An arginine on a surface loop, flanked by a phenylalanine and a proline, is the landmark of this site on LarE, a bacterial ATP-dependent sacrificial sulfur transferase. The starting point is a 74-residue minibinder. All structures and binding outcomes below come from computer prediction, and none has been measured.

Target sequence: MTLPEKYTHLQEILRDMGSVLVAFSGGVDSTFVTKVARDVLRDAAQAATAWSENYPEISRAELTQLAEHLGIRHHLLTYNELTIPHFEENPPDRCYFCKHYLFNQFLRIAKEQGLRYVVDGSNADDVNDFRPGMRALQELGIRSPLREASLAKQDIRTLSQQLELPTWDKPSMPCLATRVPYGTPISPEVLHMIGEAEAFLRSLHFTHLRVRHHDHIARIEVTREEMLRILTEQLDAQIVARFKEIGYTYVTLDLQGFRSGSMNEVLAT

Starting binder: MKAKRLVVNILVNKETGEERAFAILHYDDGSYESYEIPVDAVEEVVEDAKKNGFKILGVDVYYYSDDDDDEDPY

In silico complex, binder last:
């Protein structure tokens, strides 16, 4: 199918749903679904965000402004990850419990508002990376209209750019818990340390970054070009000084670099 | 006997090949419990659950990495 045909198919899928609550994270995929749902369904489309009390990936102001830009009725609920059953134990299937908890909240909102479906932003590339969170969504009857329309990540970015959505080139915003090794307990202090470390790197204009948390060791993932930049612009001392203030004893670079997107590229081939 | 549901998640570490299994029991009141079980006990746990009237929603294998974080939360 061509991109215009996929786009038309998405519109038909949403129209056939009749009314939806979009799980709206403020990321590329969920913003695009929200925009198209609003265009097709008008007032029969609403959005909901679960906003973390511990260390939110997006500011409340930014999220509210985006929802206003889209012209969609927006429900904001707050949550504490540490109250989700089994979350702080950090099991390798943690995502199952997170999705189960969050999407139950969205289902309650949808029921209160008389909306037929809760939809998420899962896309066609996600089908090859089946995760425990997807099992939870299946159990709850959550629909994934981007995946149903066979829209891949690049298709979504292209259409988002054509629709002039500010999120079209936005990097992904995975939960900070992913920076903690499975089996290591998660605490508010650990989430705060990671969040502050990543925010500092973003203030130095690194865009593809992760700070992996190993107790007193911070393992920085950036692109290979950004590793060189750290040394050539003499940013290393600033980074070490700030990370030590945060609470890390050792500040390290992962020589394999930033590789989150590379896993998806390998699976796609 | 109340209707109950079981999910089994089998997690395989991509780098080491280590396998771990978790049995998740859903109860009528919407509560759930998760137990780590030996991977070689999965068949027995599933069969025992069937004998006790559980619905088996899935027995799934997932591959994971400690550094895996390449999707938005929703």
């Amino acid at each position: 199918m061509t991109l215009p045909e996929k786009y038309t198919h998405l519109q038909e899928i949403l129209r056939d749903m009749g009314s939806v609550l979009v799980a709206f994270s403020g990321g590329v995929d969920s913003t695009f679904v929200t925009k198209v749902a609003r265009d097709v369904l008008r007032d029969a489309a609403q959005a909901a965000t679960a906003w973390s009390e511990n260390y939110p990936e997006i500011s409340r102001a930014e999220l509210t402004q985006l929802a206003e830009h889209l012209g969609i009725r927006h429900h904001l609920l707050t949550y504490n990850e540490l109250t989700i059953p089994h979350f702080e134990e950090n099991p390798p299937d943690r995502c199952y419990f997170c999705k189960h908890y969050l999407f139950n909240q969205f289902l309650r909102i949808a029921k209160e508002q008389g909306l037929r479906y809760v939809v998420d932003g899962s896309n066609a590339d996600d089908v090859n990376d089946f995760r425990p969170g997807m099992r939870a969504l299946q159990e709850l009857g959550i629909r994934s209209p981007l995946r149903e329309a066979s829209l891949a990540k690049q298709d979504i970015r292209t259409l988002s750019q054509q629709l002039e959505l500010p999120t079209w080139d936005k990097p992904s915003m995975p939960c900070l818990a992913t920076r903690v090794p499975y089996g290591t307990p998660i605490s508010p202090e650990v989430l705060h340390m990671i969040g502050e470390a990543e925010a500092f790197l973003r203030s130095l204009h690194f865009t593809h970054l992760r700070v992996r948390h190993h107790d007193h060791i911070a393992r920085i993932e950036v692109t290979r070009e950004e590793m060189l930049r750290i040394l050539t612009e003499q940013l290393d001392a600033q980074i070490v000084a700030r990370f030590k203030e945060i609470g890390y004893t050792y500040v390290t670079l992962d020589l394999q670099g930033f590789r989150s997107g590379s896993m998806n590229e390998v699976l796609a081939t | 006997m109340k209707a109950k549901r079981l999910v089994v998640n089998i997690l395989v570490n991509k780098e080491t090949g280590e396998e771990r299994a978790f049995a998740i029991l859903h109860y009528d009141d919407g509560s759930y419990e998760s137990y780590e079980i030996p991977v070689d006990a999965v068949e027995e746990v599933v069969e025992d659950a069937k004998k006790n009237g559980f619905k088996i929603l899935g027995v799934d294998v997932y591959y994971y990495s400690d550094d895996d974080d390449d999707e938005d939360p929703y």

The binder lays a four-stranded sheet against the target and extends an acidic tail toward a group of target arginines, with the terminal Y74 in a largely hydrophobic pocket. Each round mutates the best design so far, which I call the template, and is compared with it.

Round 1 is K14R, in a binder loop where the lysine has no lasting contact with the target. The mutation is predicted to be harmless, with no real gain. The arginine finds no steady partner either, as seems reasonable for a swap between long, positive side chains, and the template keeps K14.

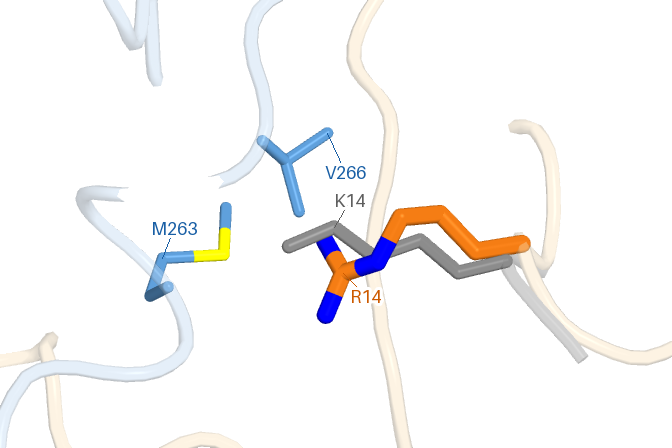
K14R near target M263 and V266, with the old side chain in gray, the new one in orange and target residues in blue. Here and below, any dashes link polar atoms that lie close in one sampled model; the text counts only contacts that most of the models share.

Round 2 reverses the charge of the same unengaged lysine with K14E. This variant underperforms badly in silico and is dropped. E14 does form a salt bridge with target R131, and binder R20, Y62 and Y63 pick up contacts, but binder N9 loses target D93 and binder L57 stops packing on target E139. The sheet may be settling differently, at a cost the new salt bridge cannot repay.

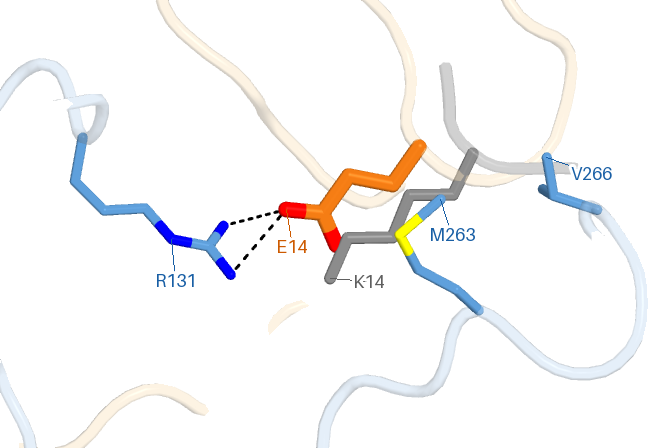
K14E with target R131, M263 and V266.

Round 3 tries K14I, putting a branched hydrophobic residue in place of that free lysine. The predicted effect is strongly negative, and the binder no longer has a reliable placement on the target. No lost lysine contact explains this. Taken together, the substitutions suggest that the loop prefers a long, positive side chain, perhaps for its own shape or the binder's charge balance. K14 stays.

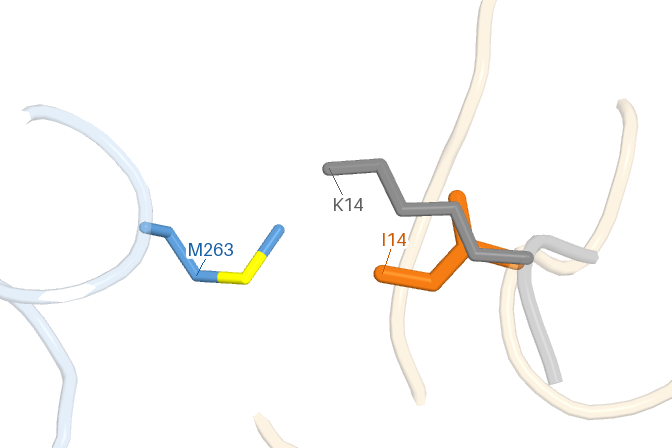
K14I overlaid on the earlier design's pose, near target M263.

Round 4 combines Y64F/Y74I. Binder Y64, on the fourth strand, rests against target P92 and Y182. Binder Y74 sits among target A23, F24, S25, L102, F103 and F106, hydrogen bonding to S25 and the backbone of A50. The pair is expected to be a much weaker binder, with no convincing bound arrangement, so both tyrosines remain. I suspect the pocket, since isoleucine has neither the reach nor the hydroxyl of tyrosine, but the two mutations cannot be separated here.

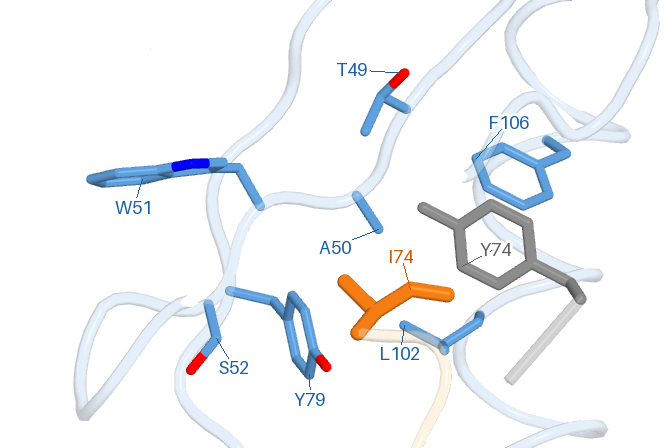
Y74I overlaid on the earlier design's pose, with target residues including A50, L102 and F106.

Round 5 makes F22L on the second strand, where the phenylalanine lies against target P91, P92 and D93. It is predicted to be very harmful and is discarded. The model cannot settle on a bound position for this variant. Flat aromatic rings stack well on prolines, and leucine probably cannot cover this target loop or support its neighbors in the sheet in the same way.

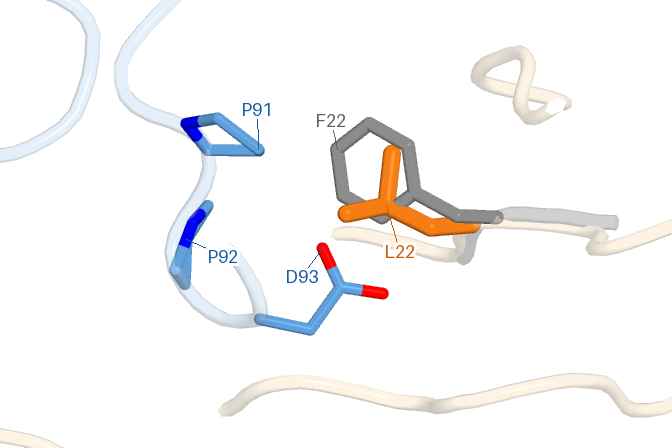
F22L with target P91, P92 and D93.

Round 6 removes a hydroxyl with Y62F. This fourth-strand tyrosine packs against target F130, R131 and P132, the landmark arginine and its neighbors. The variant outperforms the template in silico and takes its place. F62 keeps those partners and also packs on target R135. The hydroxyl had no hydrogen bond to the target, so a plain ring may fit more snugly while avoiding the cost of burying a polar group.

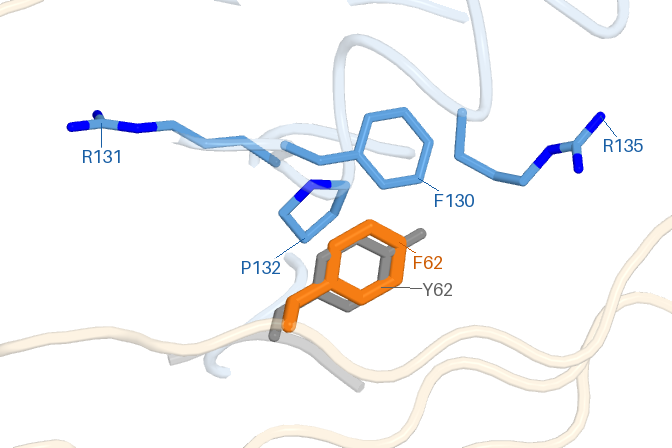
Y62F with target F130, R131, P132 and R135.

Round 7 moves to the tail with D70L/P73Y. In the current template, binder D70 has no stable partner, and binder P73 only grazes target S25, K99 and M173. The double mutant is expected to be a far weaker binder and is set aside. It yields no trustworthy complex to inspect. Proline restricts the backbone just ahead of Y74, so losing it could unsettle the tail's end, though this round alone cannot tell the mutations apart.

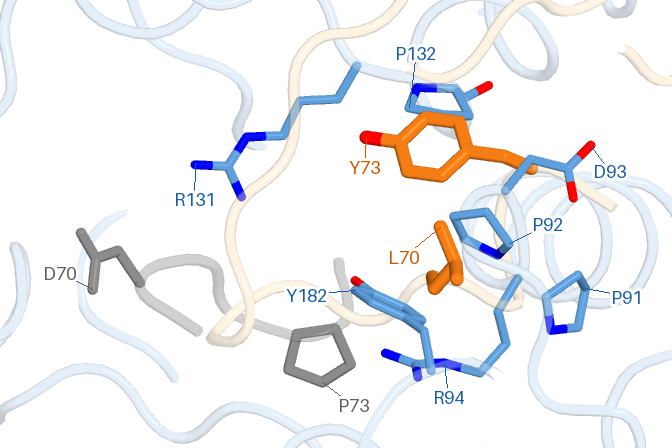
D70L/P73Y overlaid on the earlier design's pose, with target residues including P92, D93, R131 and Y182.

Round 8 changes the unpaired aspartate alone, as D70Y. The predicted effect is neutral, and the template is unchanged. The tyrosine packs on target R131, while binder D72 loses its hydrogen bond to the backbone of target M173. The gain and loss may roughly cancel.

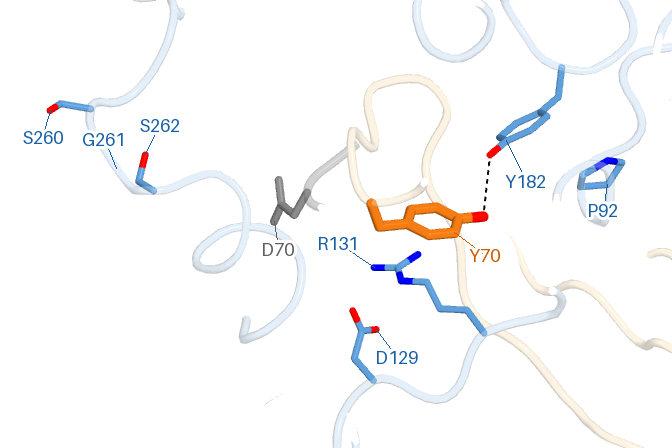
D70Y with target residues including D129, R131 and Y182.

Round 9 tests D70L by itself, again replacing an aspartate with no firm contact. It performs about as well as the template in silico and is not adopted. Leucine also leans on target R131, so position 70 appears to accept quite different side chains. That points to P73Y, alone or in combination with D70L, as the trouble in round 7.

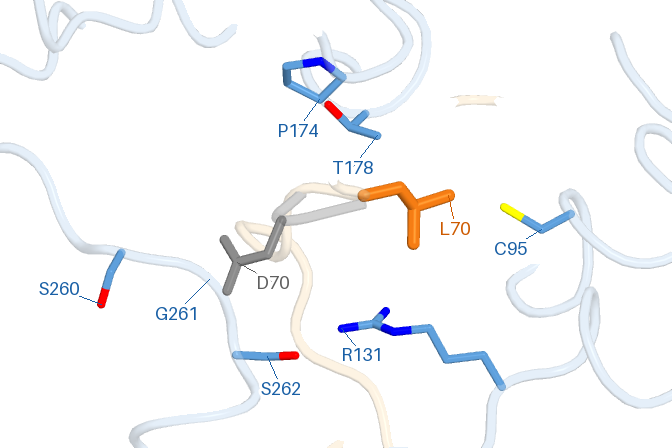
D70L with target residues including C95, R131, P174 and T178.

Round 10 is D72I/Y74V. Binder D72 hydrogen bonds to the backbone of target M173, and Y74 fills its pocket while bonding to the backbone of target A50. The predicted effect is severely negative, no credible docked structure emerges, and neither mutation is kept. Isoleucine and valine side chains cannot hydrogen bond, and valine would leave much of the pocket empty. Both variants that shrink Y74 fare poorly, which suggests an anchor, although each also carries a second mutation.

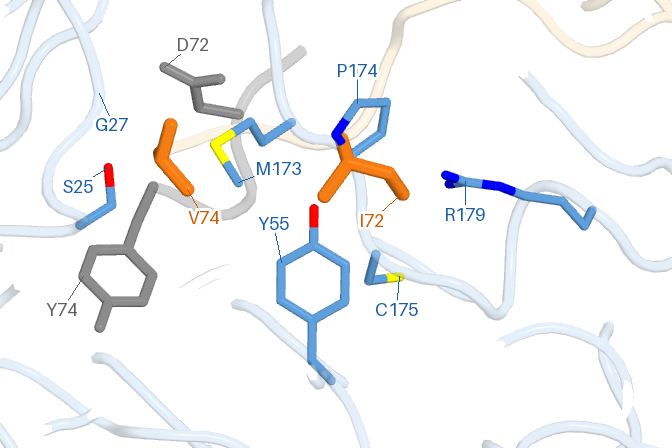
D72I/Y74V overlaid on the earlier design's pose, with target residues including S25, M173 and P174.

Round 11 pairs D66E/E71L. Binder D66 just brushes target T178 and Y182, and binder E71 sits near the like charge of target D126. The combination is predicted to be harmless but no improvement, so the template stands. E66 packs on target Y182 and hydrogen bonds to its backbone, while L71 packs on target R131. This looks attractive on paper, and the contacts do not explain why nothing is gained.

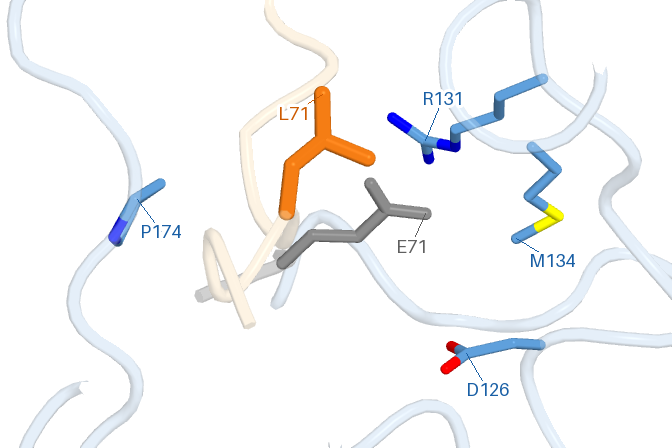
E71L with target D126, R131, M134 and P174.

Round 12 introduces F62W/D66F. Binder F62 covers target F130, R131, P132 and R135, whereas D66 has only its glancing contacts with target T178 and Y182. The variant falls far short of the template in silico and is rejected. W62 retains only R135, and binder D60 and Y32 lose contacts with target F130 and P85, respectively. F66 packs on target P92, Y182 and N264, and Y32 gains target H100. Tryptophan may be too bulky for a spot where phenylalanine does better than tyrosine, but D66F could share the blame.

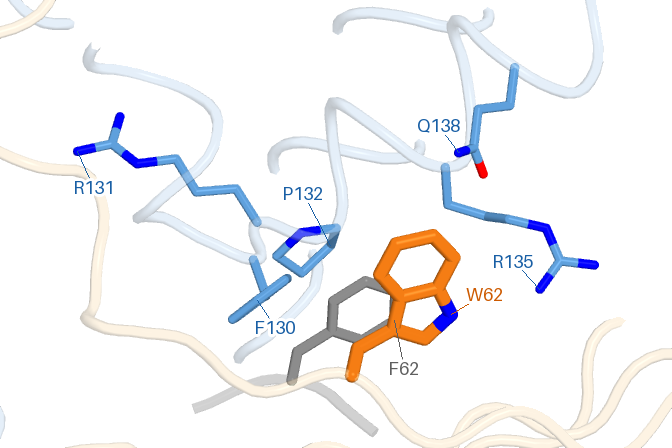
F62W with target F130, R131, P132, R135 and Q138.

Round 13 makes I24R on the second strand, where isoleucine packs against Y96 and F97 of a target helix. The mutation is predicted to be harmful, though less drastically than the earlier setbacks, and I24 stays. The arginine hydrogen bonds to target Y96 and forms a salt bridge with E139, but it leaves F97 and approaches the positive R135. Despite some gains elsewhere, binder N9 and F22 stop packing on target D93, and binder H26 on target H100. A compact hydrophobic residue probably suits this aromatic patch better than a long charged one.

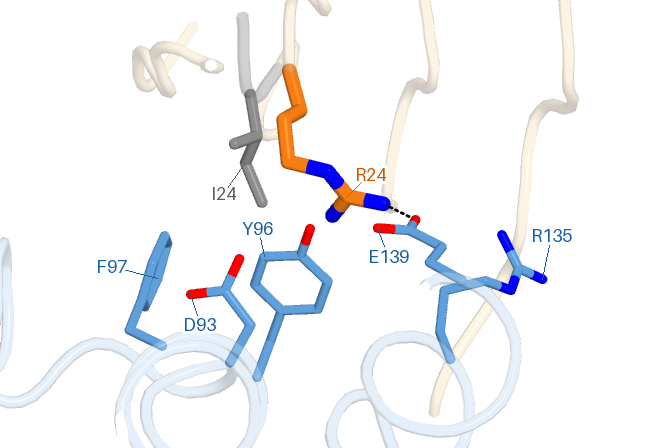
I24R with target D93, Y96, F97, R135 and E139.

Round 14 changes the first strand with N9H/L11M. Binder N9 packs on target D93 and hydrogen bonds to it, and binder L11 touches target P92 and D93. The result is expected to be a stronger binder and becomes the template. H9 preserves the D93 interactions and adds target Y96, while M11 extends to target P132. Binder F22 gives up target P91 and D93, and binder Y32 loses a hydrogen bond to the backbone of target P85. The wider reach of the new side chains plausibly outweighs those losses, though the credit belongs to the pair.

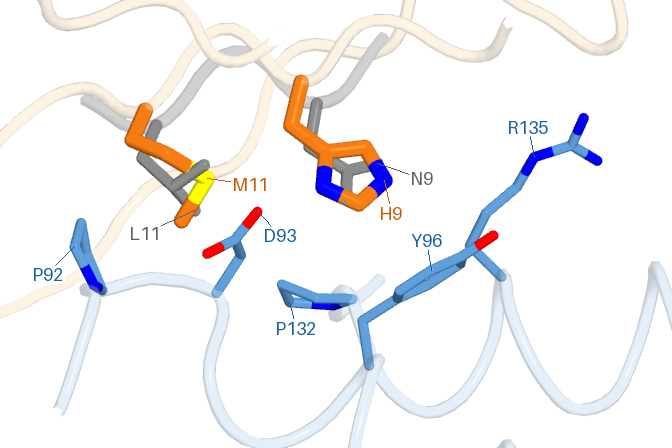
N9H/L11M with target P92, D93, Y96, P132 and R135.

Round 15 is E71D, shortening the tail glutamate that lies near the negative target D126. The predicted effect is negligible, and E71 is retained. The aspartate forms a salt bridge with target R131, but an exposed ion pair on a flexible tail is likely worth little.

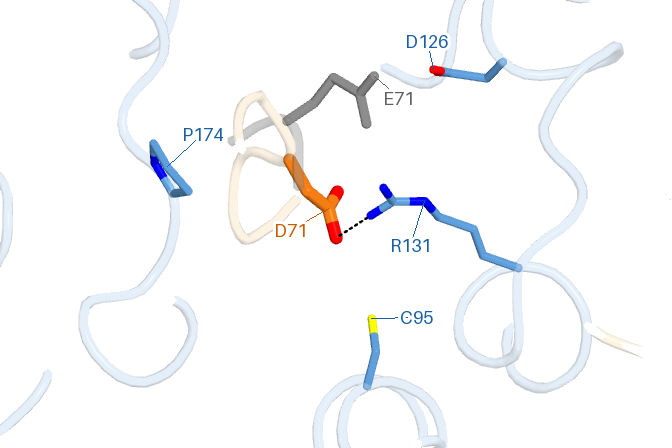
E71D with target C95, D126, R131 and P174.

Round 16 lengthens another acid with D69E. Binder D69 forms salt bridges with target R210 and R212, hydrogen bonds to T178, and packs on P174 and R210. The variant matches the template in silico and is not carried forward. E69 keeps the salt bridges and the P174 contact but loses the T178 bond, suggesting that charge matters more here than exact length.

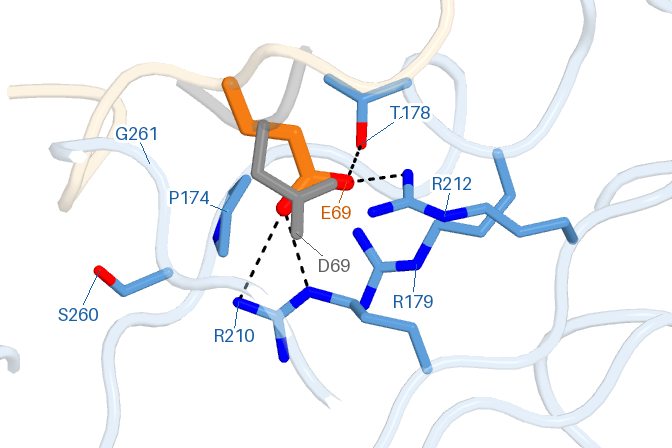
D69E with target residues including P174, T178, R210 and R212.

The best design overall is the round 14 template, carrying N9H/L11M/Y62F. It is expected to be a much stronger binder than the starting design, and its interface is predicted with confidence.

Final binder: MKAKRLVVHIMVNKETGEERAFAILHYDDGSYESYEIPVDAVEEVVEDAKKNGFKILGVDVFYYSDDDDDEDPY

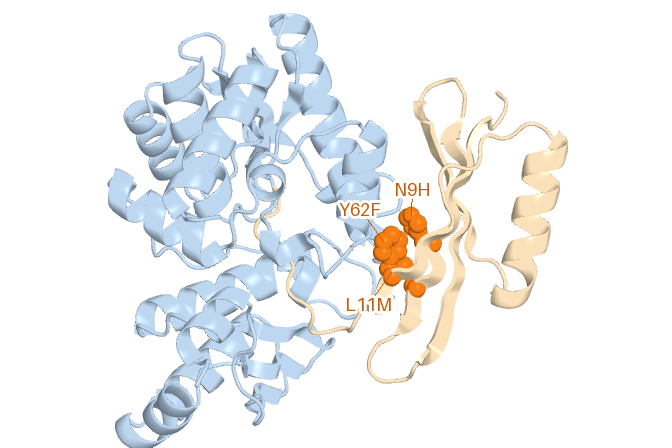
The final complex, with the target in pale blue, the binder in pale orange and the side chains that differ from the start as orange spheres.

For this target, the predictions favor close, mostly nonpolar packing from the binder's sheet. That means phenylalanine at 62 against target F130, R131, P132 and R135, an aromatic ring at 22 over target P92, and a compact hydrophobic residue at 24 against target F97. Histidine at 9 with methionine at 11 is preferred as a pair, holding target D93 while reaching Y96 and P132.

In the tail, they favor keeping an acid at 69 for target R210 and R212, along with P73 and the pocket-filling Y74, although the evidence for those last two comes from double mutants. Y64 and D72 are worth keeping on the same indirect grounds. Positions 70 and 71 are tolerant, and new contacts from them to target R131 bring no predicted gain. Avoid removing the positive charge at 14, replacing F22 with leucine or putting arginine at 24, and be wary of tryptophan at 62 or a small aliphatic residue at 74.